# Designing a minibinder against dTDP-4-dehydrorhamnose 3,5-epimerase

A loop phenylalanine, preceded closely by a glycine and a proline, marked the binding site on this epimerase from Deinococci. The binder was a helical protein of 68 residues. All structures and binding effects described here were computed, and none was measured.

Target sequence: MELVPQSIPDVKLLVPKVHRDARGFFLERWRADASAVAGLPSRWAQDNHSRSGRGTLRGLHYQLAAHAQGKLVGVTRGRVLDVAVDLRRGSPTFGQHVKAVLDDENLHQLWVPPGFAHGFLVLSDVADVLYKVDQPYAPAAERGVRWDDPTLAIDWGLDAAPGLEPTLSPKDAALPRLEAAEFDFGYA

Starting binder: MPLTEAQFEAARRRLRQLVRYYQKGELTDAQIRLFLDNFKEVRDRASPEEAAEIDAFLEEHFGERWRR

Predicted structure:
Amino acid sequence: MELVPQSIPDVKLLVPKVHRDARGFFLERWRADASAVAGLPSRWAQDNHSRSGRGTLRGLHYQLAAHAQGKLVGVTRGRVLDVAVDLRRGSPTFGQHVKAVLDDENLHQLWVPPGFAHGFLVLSDVADVLYKVDQPYAPAAERGVRWDDPTLAIDWGLDAAPGLEPTLSPKDAALPRLEAAEFDFGYA
Amino acid sequence: MPLTEAQFEAARRRLRQLVRYYQKGELTDAQIRLFLDNFKEVRDRASPEEAAEIDAFLEEHFGERWRR
Repeated sequence: MELVPQSIPDVKLLVPKVHRDARGFFLERWRADASAVAGLPSRWAQDNHSRSGRGTLRGLHYQLAAHAQGKLVGVTRGRVLDVAVDLRRGSPTFGQHVKAVLDDENLHQLWVPPGFAHGFLVLSDVADVLYKVDQPYAPAAERGVRWDDPTLAIDWGLDAAPGLEPTLSPKDAALPRLEAAEFDFGYA
Repeated sequence: MPLTEAQFEAARRRLRQLVRYYQKGELTDAQIRLFLDNFKEVRDRASPEEAAEIDAFLEEHFGERWRR
């Protein structure tokens, strides 16, 4: 298992050792005792699972600083484009983002630290997204930023997939642009 | 905590890109203000030479009002 820093170094890609044979595969998705996961939480508050169809876009979500969540995100069926957006005020990478393709072949996981907004776009016909969080869901602290915010300028790859139109919940479709969003993360 | 040279370069490159979009009318005053406010904090962690470079750039494009 290897922990690979991304273009925003606090965002990490967790690359597993996958044991494959004619029956399929086996991997350890998480090990608390491995030095390769140093710097990630040693305890998790909650595991979440979603199943979504092609074109589903969830995000961009976070919880305010008093209830901030770090997320370890993986895909057990299908393929998604996973996105982490730096919302830490004073960060040299504020408003920049990391993208990672997570699927059931690469079996990668993305560490999205506290202070980042998170979202994903389903690229396969069906995707099962499983993620661990280090703080529980706090609905009163939940906030978001609009997926197509022009200053974030996230390229979701829609030009390369003609006819793929994102499907969002009414709540996610109504999220504010970055300049109107509420967030209170610092950088240090 | 002082910025590394690479961190400052990344922040400077992003700010220059956003200013270009703003000058083309592709960003609103509120959108560019958000990033100017963030860059004040980034700038305070930069070396005096790096900070002066950014101040000169921002003054050229916004005059003195960027400090507000």

That phenylalanine, target Phe94, met Leu34, Phe35 and Asn38 of binder helix 2, while helix 1 lay over target Pro92. Each trial changed the incumbent, the best design so far. Substitutions always refer to the binder, and the residues they touched to the target.

## Trial 1: L18I

Leu18, in helix 1, had no lasting target contact. L18I seemed to enhance predicted affinity and entered the incumbent. Ile18 made no lasting contact either, but hydrogen bonds appeared from binder Ala10, Arg14 and Gln31 to target Gln96, Gly95 and Glu179, respectively. The branched side chain may have adjusted how the helices sat.

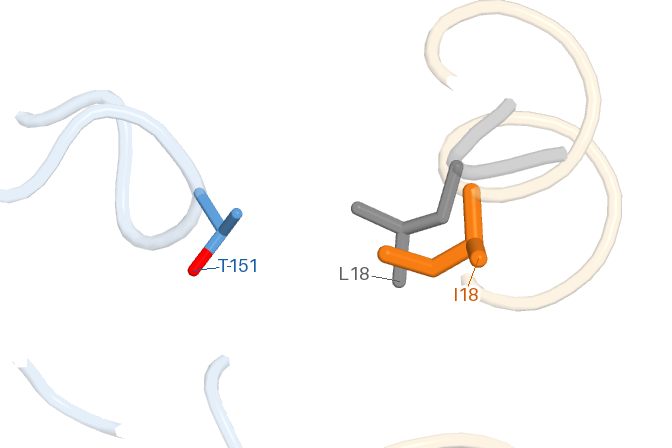
L18I near target Thr151, with the old side chain gray, the new one orange and target residues blue. The close-ups each come from a single predicted structure, whose polar contacts are dashed; the text counts only contacts that most of the models share.

## Trial 2: Q7K/A30T/L34Y/E41Y

Gln7, in helix 1, touched Pro92 and hydrogen-bonded to Tyr187. In helix 2, Ala30 met Glu179, Leu34 met Phe94, Leu178 and Glu179, and Glu41 met Gly90. On introducing these substitutions, we saw far looser predicted binding. No reliable pose emerged, so the cause could not be located.

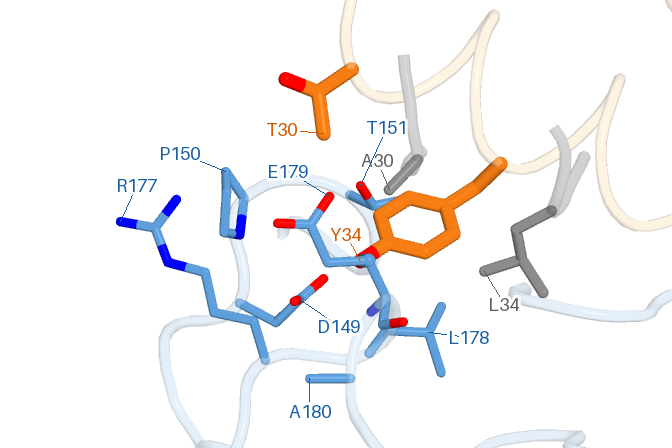
L34Y and A30T beside target Thr151, Leu178 and Glu179.

## Trial 3: L34F

Leu34 lay against the hydrophobic pair Phe94 and Leu178. The model suggested that L34F left affinity far lower than before. The ring kept those partners and reached Phe183, but binder Asn38 lost its hydrogen bond to Ser91 and Ala30 its contact with Glu179. The extra bulk probably displaced helix 2.

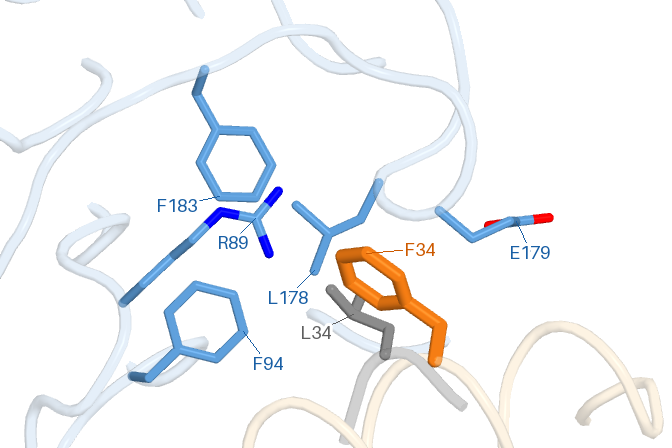
L34F among target Phe94, Leu178, Glu179 and Phe183.

## Trial 4: L34I/R45M

Leu34 still touched Phe94 and Leu178, and Arg45, farther along helix 2, rested against Tyr187. Predicted affinity for L34I/R45M fell far below the incumbent's, without a dependable pose. Isoleucine branches closer to the backbone than leucine and may have fitted poorly, but losing the arginine could also have been responsible.

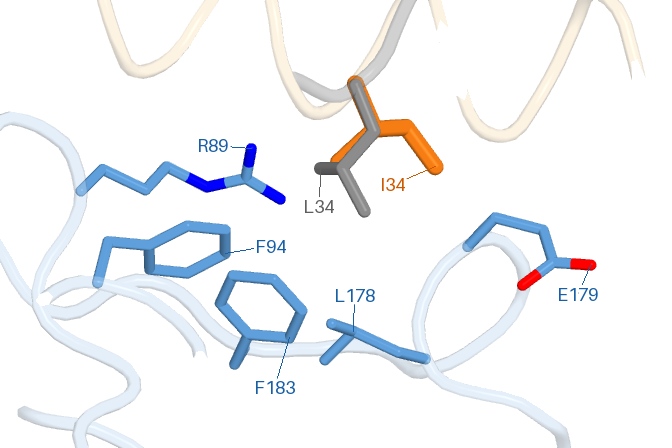
L34I laid onto the earlier pose, near target Phe94 and Leu178.

## Trial 5: Q31A/E41L

In helix 2, Gln31 hydrogen-bonded to Glu179 and Glu41 touched Gly90. Q31A/E41L appeared to enhance modelled affinity, and both were carried forward. Ala31 stayed against Glu179, whose hydrogen bond passed to binder Thr28, while Leu41 covered Arg89 as well as Gly90. Binder Tyr21 also reached Thr151. Alanine may have allowed a closer approach, and leucine may have suited the loop's nonpolar atoms, but their effects were not separated.

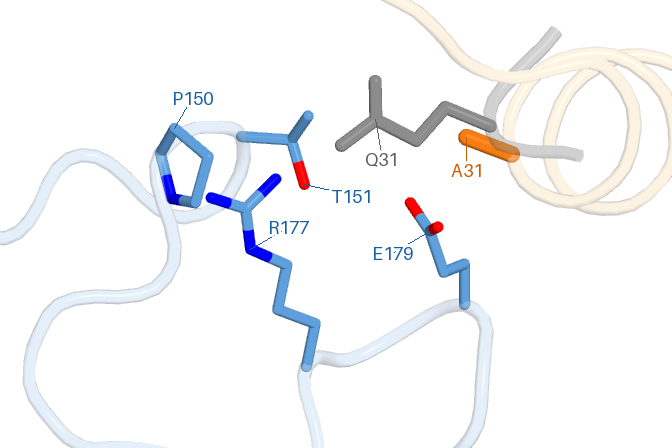
Q31A near target Thr151 and Glu179.

## Trial 6: I54Q

Ile54, in helix 3, lay away from the target. With I54Q, we saw steady predicted binding and kept the incumbent. Gln54 was also out of contact, and a new hydrogen bond from binder Arg45 to the Tyr187 backbone brought no evident benefit.

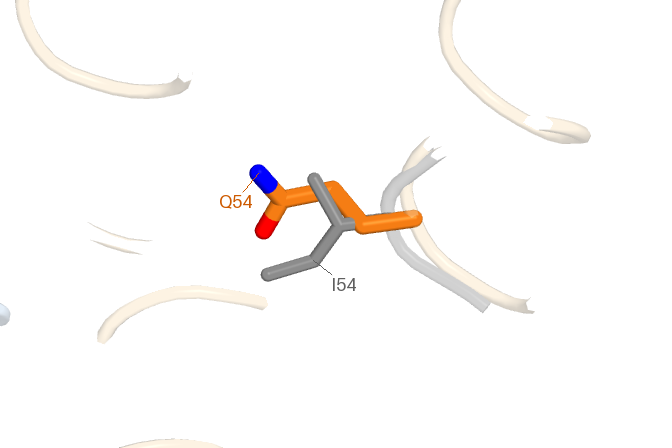
I54Q, with no target residue close enough to be drawn.

## Trial 7: L3M/A30V/L41V/R45N

Leu3, in the opening loop, touched Pro92, and Ala30 grazed Glu179. Leu41 covered Arg89 and Gly90, and Arg45 met Tyr187. The model put affinity for this variant far lower than before, and it was dropped. Met3 and Val30 touched the same partners, but Val41 lost Arg89 and Asn45 lost Tyr187. Shortening these two side chains plausibly loosened that end of helix 2.

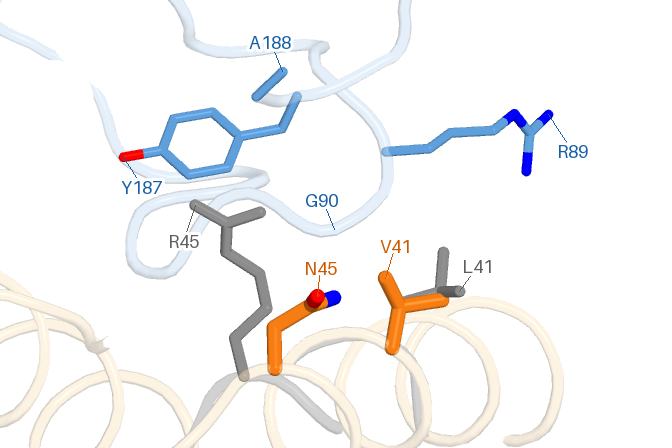
L41V and R45N facing target Arg89, Gly90 and Tyr187.

## Trial 8: Q7W/A11S/L27W/F35Y

Gln7 hydrogen-bonded to Tyr187, and Ala11, in helix 1, sat on Pro92 with a backbone hydrogen bond. Loop residue Leu27 brushed Thr151, while Phe35 contacted Phe94, Thr151 and Leu178. Predicted affinity diminished relative to the incumbent. Trp27 settled against Thr151 and Tyr35 hydrogen-bonded to it, but Trp7 lost the Tyr187 bond, Ser11 left Pro92, and binder Ala10 and Arg14 lost contacts with Gln96. The gains apparently could not offset the loosening of helix 1.

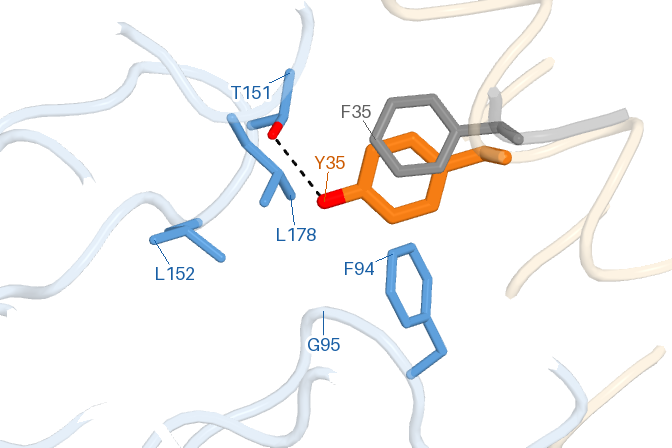
F35Y among target Phe94, Gly95, Thr151 and Leu178.

## Trial 9: A31P/F35Q

Ala31 touched Glu179, and Phe35 bridged Phe94, Thr151 and Leu178. A31P/F35Q seemed to diminish predicted affinity and was set aside. Pro31 kept its partner, but Gln35 only skimmed the patch, and binder Thr28 lost Glu179. A polar amide probably replaced the ring poorly, and proline may also have strained the helix.

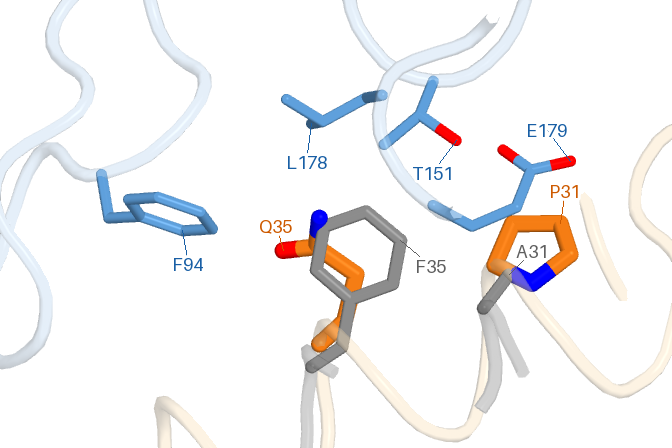
F35Q and A31P near target Phe94, Thr151, Leu178 and Glu179.

## Trial 10: A11V/A31L/F35Y/L41V

Ala11 sat on Pro92, Ala31 on Glu179, Phe35 on the Phe94 patch, and Leu41 on Arg89 and Gly90. On making these substitutions, we saw much looser predicted binding. Leu31 reached Leu178, but Val11 lost the backbone bond to Pro92 and Val41 lost Arg89. Tyr35 again hydrogen-bonded to Thr151, this time losing Leu178. Enlarging two closely seated alanines may have shifted the helices, though no substitution was isolated.

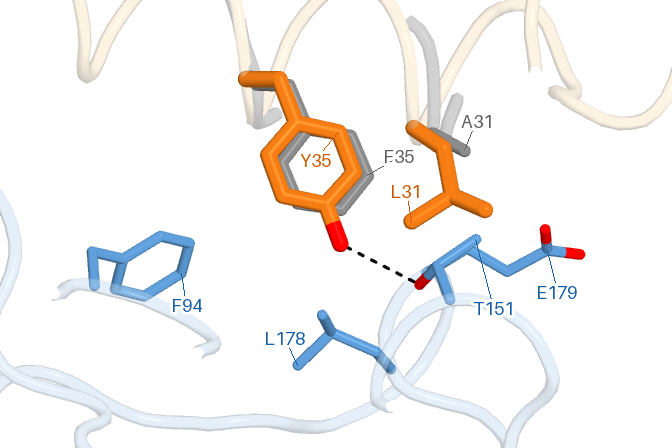
F35Y and A31L near target Phe94, Thr151, Leu178 and Glu179.

## Trial 11: R13A

Binder Arg13, in helix 1, only grazed Gln96. The model suggested that R13A left affinity lower than before, so arginine stayed. Ala13 had no lasting contact, and binder Tyr21 lost Thr151, although Arg45 gained a bond to Tyr187. These changes did not clearly explain the decline.

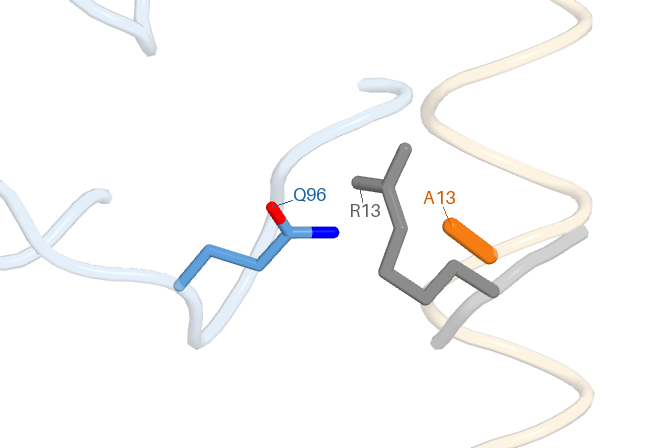
R13A beside target Gln96.

## Trial 12: R14I/L27F/A31I/L34A

Arg14, in helix 1, lay along Gly95 and Gln96 and hydrogen-bonded to the backbones of Gly95 and Thr151. Leu27 brushed Thr151, Ala31 met Glu179, and Leu34 met Phe94 and Leu178. Predicted affinity was roughly retained, and the incumbent stayed.

The pose, however, changed. Ile14 met target Val4, Leu13 and Val15, Phe27 met Val101 and Leu123, Ile31 met Lys99, Asp155 and Gly157, and Ala34 grazed Lys99. The result therefore did not show that the original site tolerated these substitutions.

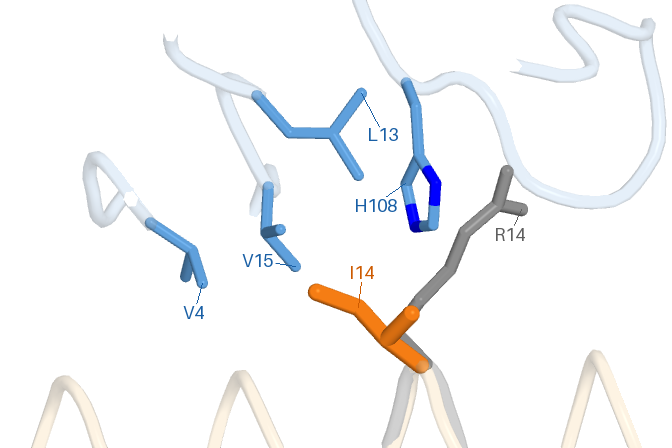
R14I near target Val4, Leu13 and Val15, with the old binder laid onto the new pose.

## Trial 13: L3F/Y21L/A30K/D37E

Leu3 touched Pro92, Tyr21 of helix 1 touched Thr151, and Ala30 grazed Glu179. Asp37, in helix 2, had no lasting partner. Together, the substitutions appeared to enhance predicted affinity, and all entered the incumbent. Phe3 and Leu21 kept the same partners, Lys30 lay against Glu179, and Glu37 just reached Arg89, although binder Asn38 lost its Ser91 bond. Aromatic rings stack well on proline, and Lys30 and Glu37 each faced an opposite charge. Any of these might have helped.

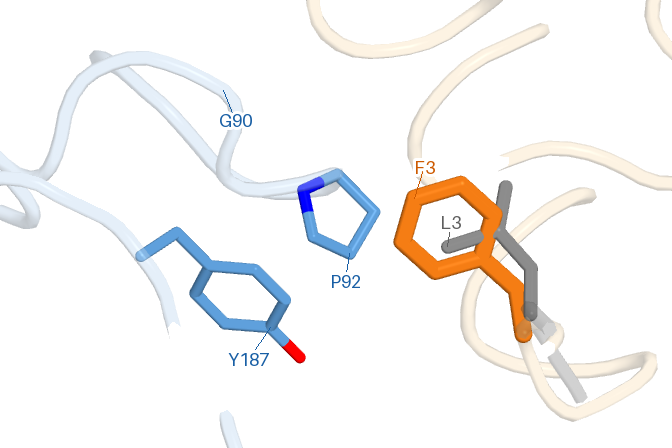
L3F near target Gly90, Pro92 and Tyr187.

## Trial 14: A31F/F35Y/N38D/R45Y

Along helix 2, Ala31 met Glu179, Phe35 the Phe94 patch, and Arg45 Tyr187. Asn38 touched Phe94 and hydrogen-bonded to the Gly90 backbone. With these substitutions, we saw far looser predicted binding and no credible pose. Aspartate cannot donate a side-chain hydrogen bond as asparagine does, and a ring at position 31 might have crowded the interface, but both explanations remained untested.

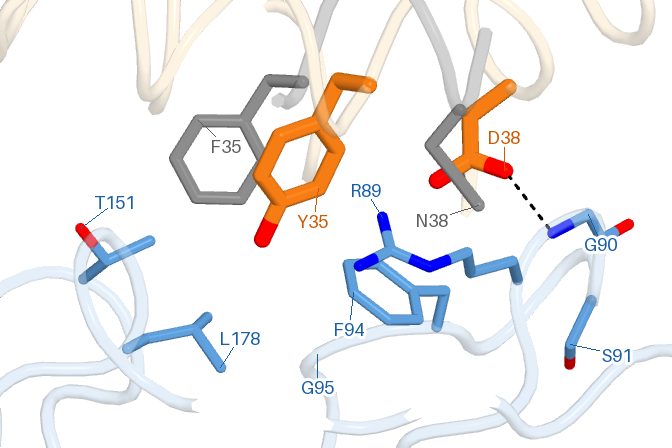
F35Y and N38D near target Gly90, Ser91, Phe94 and Thr151.

## Trial 15: R14H/E37Q

Arg14 now hydrogen-bonded to the backbones of Phe94 and Thr151 while lying along Gly95 and Gln96, and Glu37 grazed Arg89. The model suggested that R14H/E37Q left affinity about where it was, so the incumbent stood. His14 kept all but the Thr151 bond, and Gln37 lost Arg89. Neither lost contact seemed essential.

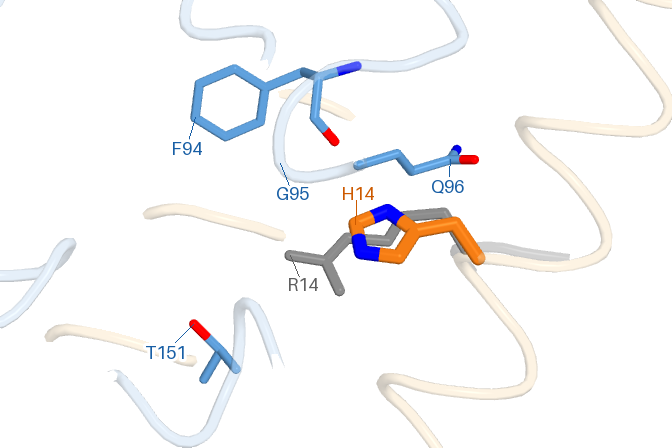
R14H beside target Phe94, Gly95, Gln96 and Thr151.

## Trial 16: F3I/L21F/A31G/E37Y

Phe3 touched Pro92, Leu21 touched Thr151, Ala31 touched Glu179, and Glu37 grazed Arg89. Predicted affinity for this variant fell far below the incumbent's. Phe21 added Ala153, but Ile3 and Gly31 scarcely reached their partners, Tyr37 had none, and binder Arg14 lost its Phe94 bond. Thinner packing, and glycine's tendency to destabilize helices, may both have contributed.

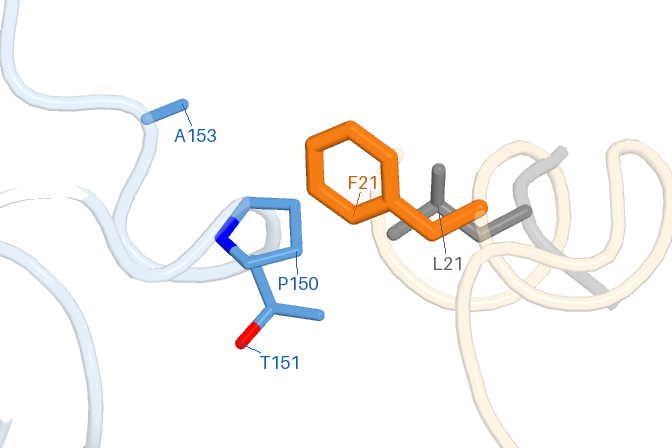
L21F near target Pro150, Thr151 and Ala153.

## The final design

The best design came from trial 13 and carried L3F/L18I/Y21L/A30K/Q31A/D37E/E41L. It had a confidently modelled interface and far better predicted binding than the start.

Final binder: MPFTEAQFEAARRRLRQIVRLYQKGELTDKAIRLFLENFKLVRDRASPEEAAEIDAFLEEHFGERWRR

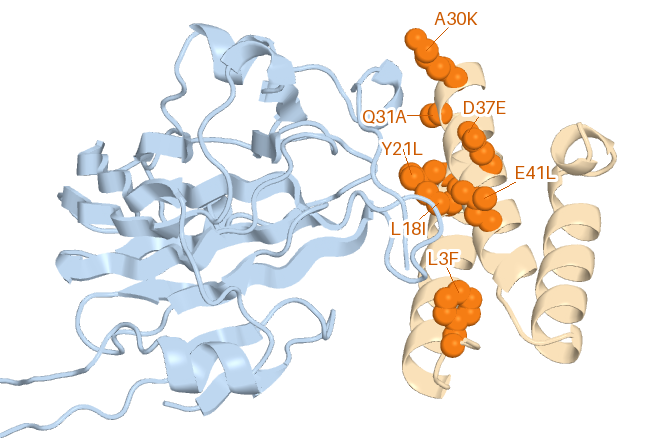
The final complex, with the target pale blue, the binder pale orange and side chains that differ from the start as orange spheres.

## What the target wants

The predictions favored a hydrophobic center, with binder Leu34 and Phe35 against target Phe94 and Leu178, and Asn38 donating a hydrogen bond to the Gly90 backbone. Phenylalanine at position 34 was costly on its own, and every variant with tyrosine or glutamine at position 35 fared worse, although always alongside other substitutions.

Around that center, the favored design placed Phe3 and a small Ala11 on target Pro92, Gln7 and a long Arg45 at Tyr187, and Leu41 across Arg89 and Gly90. Thr28, Lys30 and a small Ala31 faced target Glu179, and Leu21 met Thr151. Position 14 accepted arginine or histidine, both able to donate to the target backbone. Binder Ile18 and Arg13 were each preferred in single substitutions despite little or no direct contact.

The predictions argued against extra bulk at position 34 and, less directly, against replacing the alanines at 11 and 31 or shortening residues 41 and 45. A new contact was often not enough when established ones were lost elsewhere.